# Design notebook: a heavy- and light-chain Fv against a DNA alkylation repair protein

Target, a DNA alkylation repair protein from the Terrabacteria group, possibly one domain of it: MPYIVGGYLFDKPRDVLYDLARSQNLWERRTAIVSTAYFIKQGDVADTFTIAEMLLNDDHDLIHKALGGWLREAGKKDQQELLRFLDLHAATMPRTALRYAIEHLDKAQRDHYRGMKQAM

Starting binder, an antibody Fv with its heavy-chain and light-chain variable domains: VH: QVQLQQPGAELVKPGASVKMSCKASGYTDTWYWMTWVKQRPGQGLEWIGDIFFEDGETNYNEKFKSKATLTVDTSSSTAYMQLRSLTSEDSAVYYCARDEYKGGQYLGALAYWGQGTSVTVSS VL: DIVLTQSPVSLAVSLGQRATISCRASESVILKDSNLLYWYQQKPGQAPKLLIYRASNLFSGIPARFSGSGSRTDFTLTIHPVEADDVATYYCQQSRKTPETFGGGTKLEIK

Computed backbone of the complex, before any changes:
Amino acid sequence: MPYIVGGYLFDKPRDVLYDLARSQNLWERRTAIVSTAYFIKQGDVADTFTIAEMLLNDDHDLIHKALGGWLREAGKKDQQELLRFLDLHAATMPRTALRYAIEHLDKAQRDHYRGMKQAM
Amino acid sequence: QVQLQQPGAELVKPGASVKMSCKASGYTDTWYWMTWVKQRPGQGLEWIGDIFFEDGETNYNEKFKSKATLTVDTSSSTAYMQLRSLTSEDSAVYYCARDEYKGGQYLGALAYWGQGTSVTVSS
Amino acid sequence: DIVLTQSPVSLAVSLGQRATISCRASESVILKDSNLLYWYQQKPGQAPKLLIYRASNLFSGIPARFSGSGSRTDFTLTIHPVEADDVATYYCQQSRKTPETFGGGTKLEIK
């Protein structure tokens, strides 16, 4: 599924992924982030980070897990972009998403971002 | 105030195992590491490893990976360390320690220490 | 592993004078803008006690006569003025890389 949608959209306008990310349907929101897998494989991480920002306020645990997992995979291709994303969002992003996203950083980096949490 | 309570002493035979506790009081959050440190008599400090209370994630010093097992019981705010296959080299004081969380961040330090469990391995 | 080398191994200082303890790391302990380097005091029969965190920050309840300085690989703990209560062994510690490591310690005595 992810490589079919991503493969089709690779050289086309990707507006449909952004429409999916805004959907009231859980499956469609998940499809938006998971479909960026093909782009990541090709070294193109931009849509992953943009869609991830759109999904940061999602309340559903399945979205949090998908978000964190694909941020992690995008970070394997471009760690600096992952670190920039985390510098901006780690304090407020869902803890499950954060845990997945930092999985392959070294322990000191993981401890740094885990310690970035909103007071209250 | 944060306090870490450890049993004072364990006398054990070579080849046995020992499981020691570190009970935390003064906080309810599970979003922190508990660290274990070894100190042989008259010697310096060695980092054994740590464990994250929320999910049980562990990091071990490779030197201790086959010797120590770290676990947590979040309902009782207690961390455990089991040492196996004890030898005279394991005779030491074992400390638990944890960070301070203040002003929306961790200090990154071992701010609170238990008083240590003295393990004596005697034949 | 990051090796922390403390010097001197021991020193004796008169009351009211300055004690200076060095800690040199085999590689940088910086993460972003912060030095993940810490100082502890340990008296015989007691657990270590945190003095300084992130190279230069005084931990709550620690007297202002303790201070830390340095960056990257070279760090200093300073005690001025030295008091009788400062007789102890002092350790540096880094948490930048696993395994976390401690310096070999520096024993302070009053002469």

Every structure and every verdict on binding below was computed; none was measured at the bench. Residues are numbered sequentially along each chain, not by an antibody scheme.

The modelled site covered target helix residues from D87 to G115 and the loop residues D106 and M116 to A119. It was rich in positive charge (R95, R99, K107, R110, R114, K117), with acids D87, E103, D106 and D111 set among it. The starting binder answered with charge of its own. Heavy-chain D29, D50 and E57 formed salt bridges with K117, K107 and the R110/R114 pair, while light-chain K32, R96 and E100 paired with D87, D106 and K107. Heavy-chain W31, W33, F52 and Y106 and light-chain L31 added packing.

## CDR-H3 beside G115

The first design made the heavy-chain change Y106F, and the entry reads: improved binder, by prediction. Y106 had packed against the target's G115, and F106 did the same without the hydroxyl. The model showed no partner for that hydroxyl, so losing it probably cost little. The contacts do not explain the gain, since D29's salt bridge with K117 and some of W31's contacts with R95 and R114 disappeared. F106 was carried into the parent.

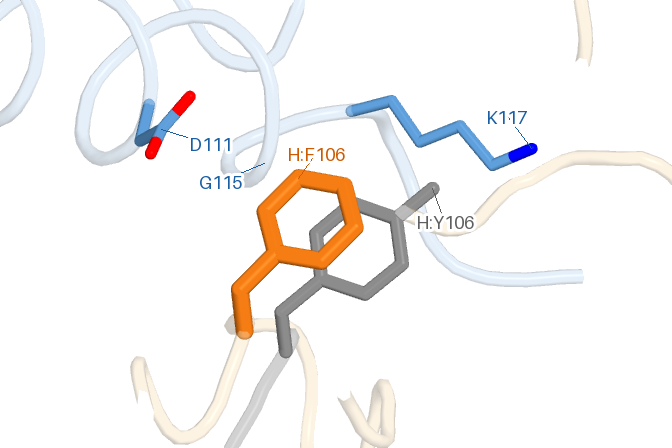
Heavy-chain Y106F, with the old side chain in gray, the new one in orange and the target's D111, G115 and K117 in blue. Only one of the repeated predictions is pictured each time, with dashes for its possible hydrogen bonds; the text goes by what most predictions agree on, which may be fewer bonds.

## CDR-H2 and the basic helix

The next design made the heavy-chain change D50Y to the F106 parent. The target was predicted to find it a much looser partner. D50 had held a salt bridge with the target's K107, and the model could not place Y50 with confidence. Tyrosine carries no negative charge to offer the lysine, which is the likely reason for the loss. The parent kept D50.

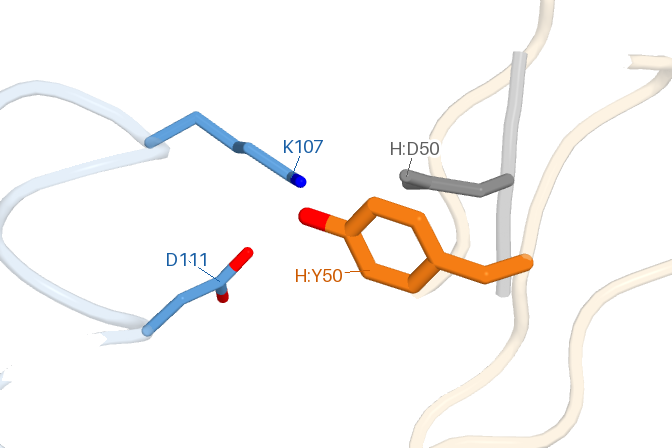
Heavy-chain D50Y, shown with the target's K107 and D111.

Heavy-chain E57W followed. According to the structural model, it decreased binding to the target by a wide margin. E57 had formed salt bridges with the target's R110 and R114, whereas W57 packed against R99 and R110. The new aromatic contact apparently did not make up for the lost charge pairing. The parent kept E57.

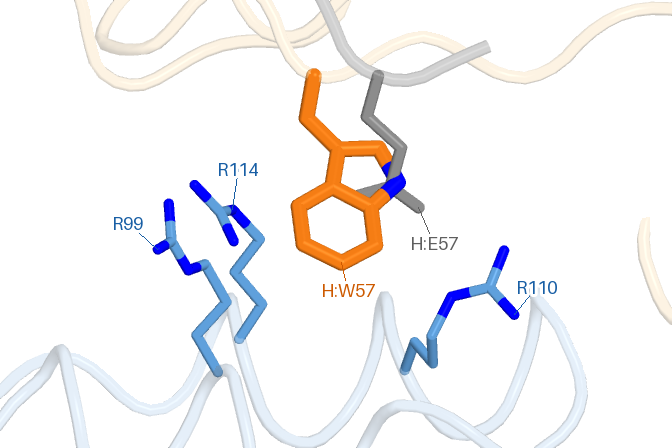
Heavy-chain E57W, shown with the target's R99, R110 and R114.

## The light-chain loops, with CDR-H3 revisited

The light-chain change R96L, in CDR-L3, was entered as a badly impaired binder, by prediction. R96 had formed a salt bridge with the target's D106. L96 made only slight contact with A108, and an uncharged leucine cannot pair with an aspartate, which probably accounts for the fall. R96 stayed.

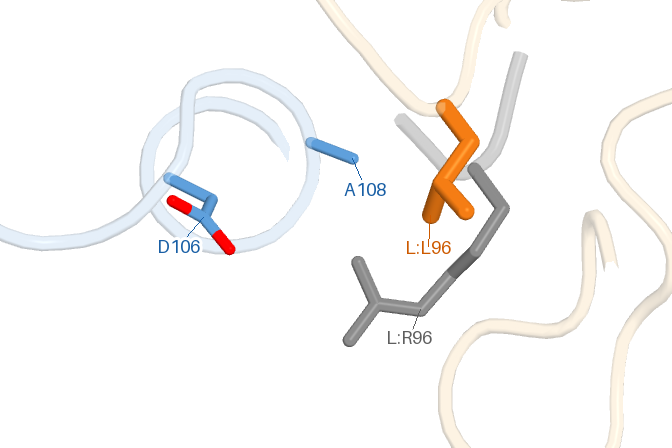
Light-chain R96L, shown with the target's D106 and A108.

Another design paired heavy-chain F106Y, which restored the starting residue, with light-chain R96K. The target was expected to find the pair a far looser partner. F106 had packed on G115 and R96 had bridged to D106, but neither replacement was placed with confidence. Lysine keeps the positive charge, so charge alone may not be enough at 96, though the two changes came together and neither can be blamed separately. The parent kept F106 and R96.

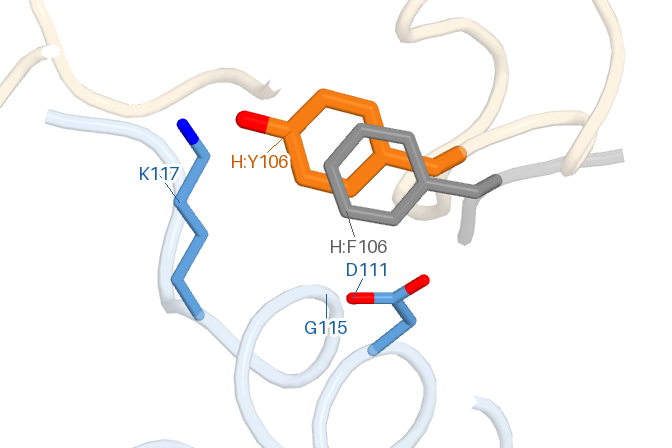
Heavy-chain F106Y, shown with the target's D111, G115 and K117.

Light-chain L36Q, in CDR-L1, came next. The structural model had it decreasing binding to the target. L36 had made only a marginal contact with the target's A108, and Q36 made no lasting one. A polar side chain is probably a poorer neighbor for alanine than a greasy one, but so small a contact may not be the whole story. L36 was retained.

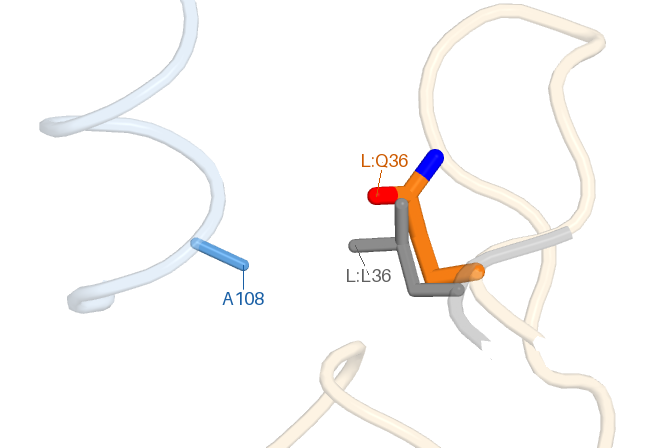
Light-chain L36Q, shown with the target's A108.

Light-chain R96P returned to CDR-L3, and its entry reads: severely impaired binder, by prediction. The salt bridge from R96 to the target's D106 was gone, and P96 had no reliable position in the model. Like leucine, proline has no charge to offer D106, the probable cause here too. The parent still held R96.

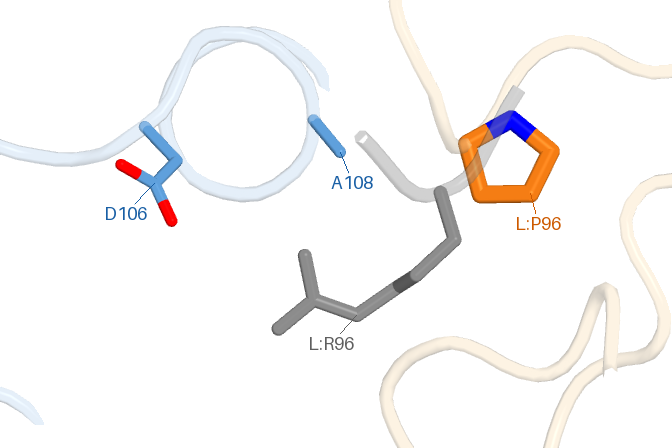
Light-chain R96P, shown with the target's D106 and A108.

## CDR-H1 across K107, D111 and K117

The heavy-chain change W33Q replaced a large aromatic residue with a smaller polar one. The target was predicted to find it a tighter partner. W33 had packed on the target's K107 and D111 and hydrogen-bonded to D111, while Q33 only grazed K107, D111 and R114. Elsewhere, D29 regained its salt bridge with K117 and W31 its contacts with R95 and the R114 backbone. Heavy-chain Y101 lost its contacts with G115, and light-chain K32 its packing on H112. This mixed exchange does not settle why the design ranked higher. The parent now carried F106 and Q33.

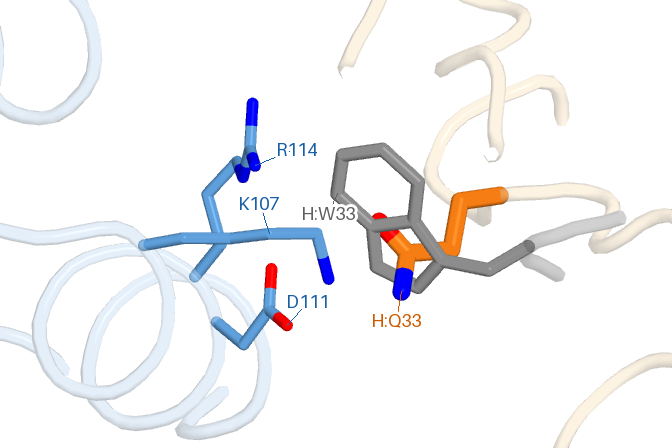
Heavy-chain W33Q, shown with the target's K107, D111 and R114.

Heavy-chain D29S was made on that parent. By the model's account, it left binding to the target about unaffected. D29 had formed a salt bridge with the target's K117, and S29 made no steady contact. W31 gained packing on R99, which may have offset the loss. The parent was left as it was, with D29.

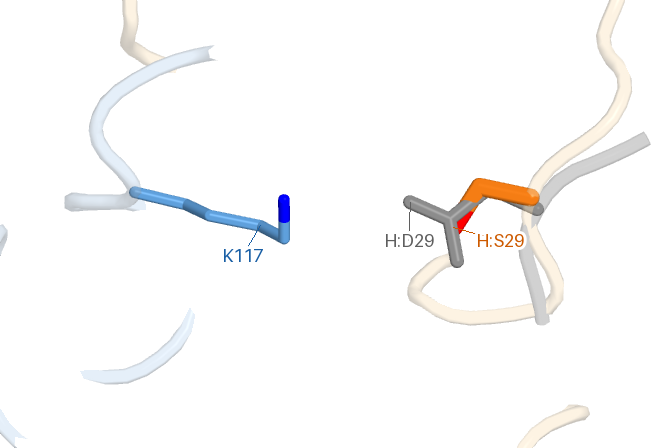
Heavy-chain D29S, shown with the target's K117.

## CDR-H2 at R114, with light-chain partners

One design combined heavy-chain F52Y with light-chain R96S, and was entered as an impaired binder, by prediction. Y52 kept F52's packing on the target's R114 and added a hydrogen bond to D111. S96 gave up the salt bridge with D106 for a faint contact with A108. Heavy-chain E54 and D55 gained salt bridges with target arginines, while W31 lost its contacts with R95 and R114. The missing charge at 96 is a plausible cause, but the pairing leaves it unproven. Neither change was kept.

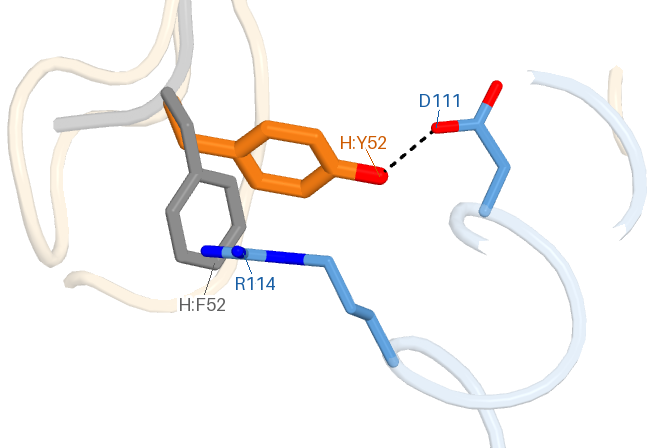
Heavy-chain F52Y, shown with the target's D111 and R114.

A second combination joined heavy-chain F52V to light-chain L36E. The target was expected to find it a looser partner. V52 still packed on R114, while E36 lost L36's slight contact with A108. Q33 gained a hydrogen bond to D111 and E54 a salt bridge with R95, but D29's bridge to K117 and W31's contacts with R95 and the R114 backbone vanished. Valine offers less surface than phenylalanine, and this may have contributed; the two effects cannot be separated. F52 and L36 stayed.

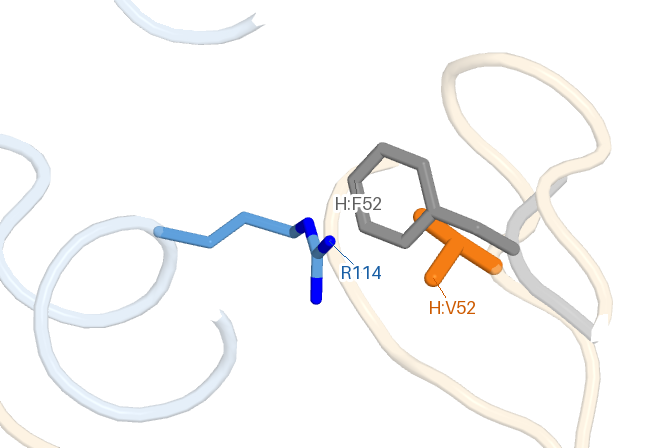
Heavy-chain F52V, shown with the target's R114.

## The CDR-H1 and CDR-H2 contacts around R114

Heavy-chain Q33I and D50L were changed together. In the structural model they decreased binding to the target drastically. Q33 had lightly touched K107, D111 and R114, and D50 had bridged to K107; neither I33 nor L50 could be placed confidently. Two greasy side chains replaced a polar and a charged one beside charged target residues, a likely mismatch, though the share of each is unknown. The parent kept Q33 and D50.

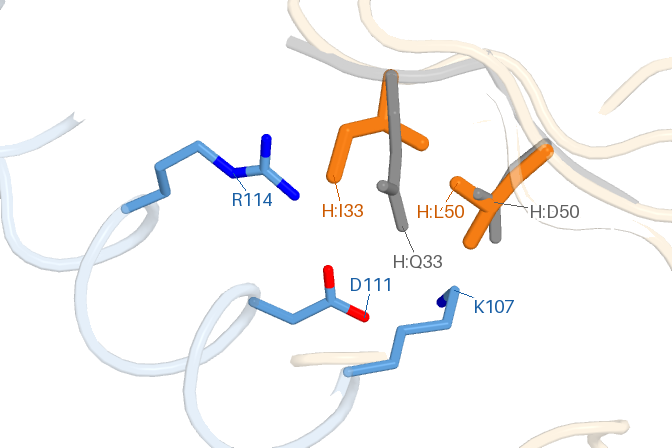
Heavy-chain Q33I and D50L, laid onto the earlier design's pose, with the target's K107, D111 and R114.

Heavy-chain W31F was entered as an equivalent binder, by prediction. W31 had packed on the target's R95, R114 and K117 and hydrogen-bonded to the R114 backbone. F31 kept only the packing on R114 and K117. D29 lost its bridge to K117 and D55 its contacts with R99, but Y101 regained G115 and light-chain K32 regained H112. These gains may have balanced the losses. W31 remained in the parent.

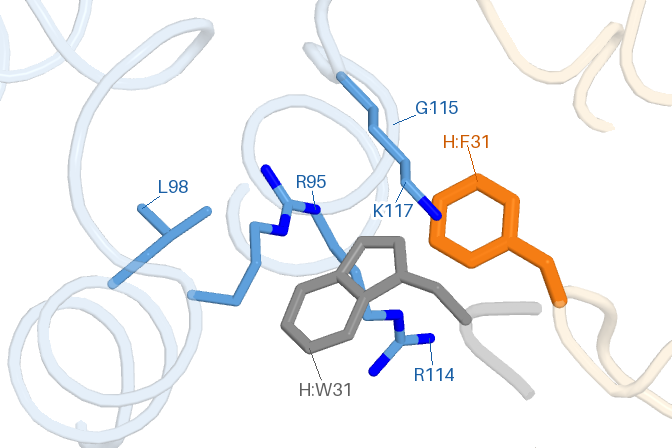
Heavy-chain W31F, shown with the target's R95, L98, R114, G115 and K117.

## CDR-H2 and CDR-H3 changed together

Heavy-chain E57K and F106W were made in one design, and the target was predicted to find it a tighter partner. K57 exchanged E57's salt bridges with R110 and R114 for one with the target's E103. W106 kept the packing and backbone hydrogen bond at G115 and also packed on D111 and R114. Q33 gained hydrogen bonds to D111 and R114. Tryptophan's larger aromatic surface probably helped it reach more of the target, but these contacts cannot divide the credit between the two changes. Both were carried forward.

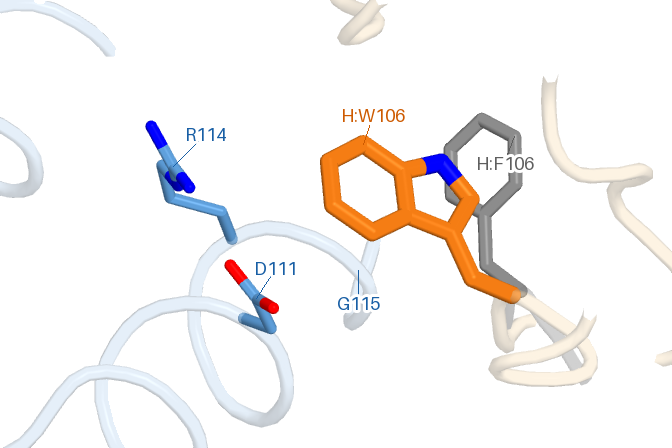
Heavy-chain F106W, shown with the target's D111, R114 and G115.

This was the best design overall, predicted to bind far better than the start. It carried heavy-chain W33Q, E57K and Y106W: VH: QVQLQQPGAELVKPGASVKMSCKASGYTDTWYQMTWVKQRPGQGLEWIGDIFFEDGKTNYNEKFKSKATLTVDTSSSTAYMQLRSLTSEDSAVYYCARDEYKGGQWLGALAYWGQGTSVTVSS VL: DIVLTQSPVSLAVSLGQRATISCRASESVILKDSNLLYWYQQKPGQAPKLLIYRASNLFSGIPARFSGSGSRTDFTLTIHPVEADDVATYYCQQSRKTPETFGGGTKLEIK

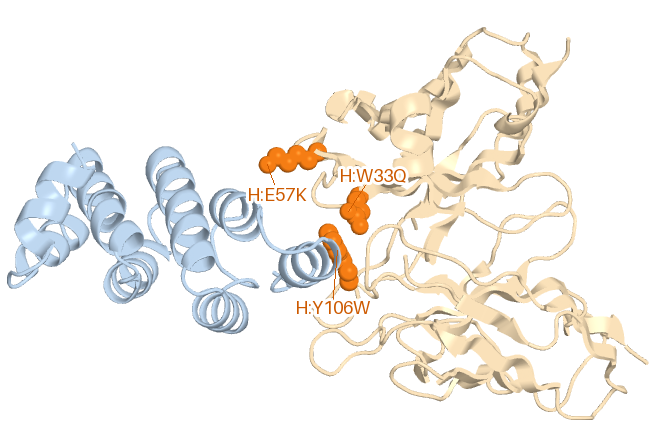
The whole final complex, with the target in pale blue, the binder in pale orange and the side chains that differ from the start as orange spheres.

## What this target wants from a binder

The predictions favor matching the target's charges one by one. Heavy-chain position 50 wants an acid for K107: tyrosine fared far worse alone, and leucine did so in a pair. Light-chain position 96 wants arginine for D106. Leucine and proline each fell well short alone, while lysine and serine lost ground in combinations that leave their own effects uncertain.

At heavy-chain 57, a charged side chain looks best. Glutamate served R110 and R114, and lysine reached E103 in the best design, though alongside F106W; tryptophan did poorly. Heavy-chain 106 favors an aromatic without a hydroxyl. Phenylalanine beat tyrosine, and tryptophan may be better still, though it was never tested alone.

Heavy-chain 33 favors polar glutamine over tryptophan, and isoleucine is best avoided, with the caution that it was tried only beside D50L. Light-chain 36 favors leucine over glutamine, and glutamate looked no better in a pair. Heavy-chain F52 is the safer choice at R114, since its two replacements were tested only in losing combinations.

Heavy-chain 29 and 31 appear more forgiving: serine and phenylalanine, respectively, left predicted binding about level. Above all, the predictions warn against placing uncharged side chains where D50 and R96 meet their charged partners.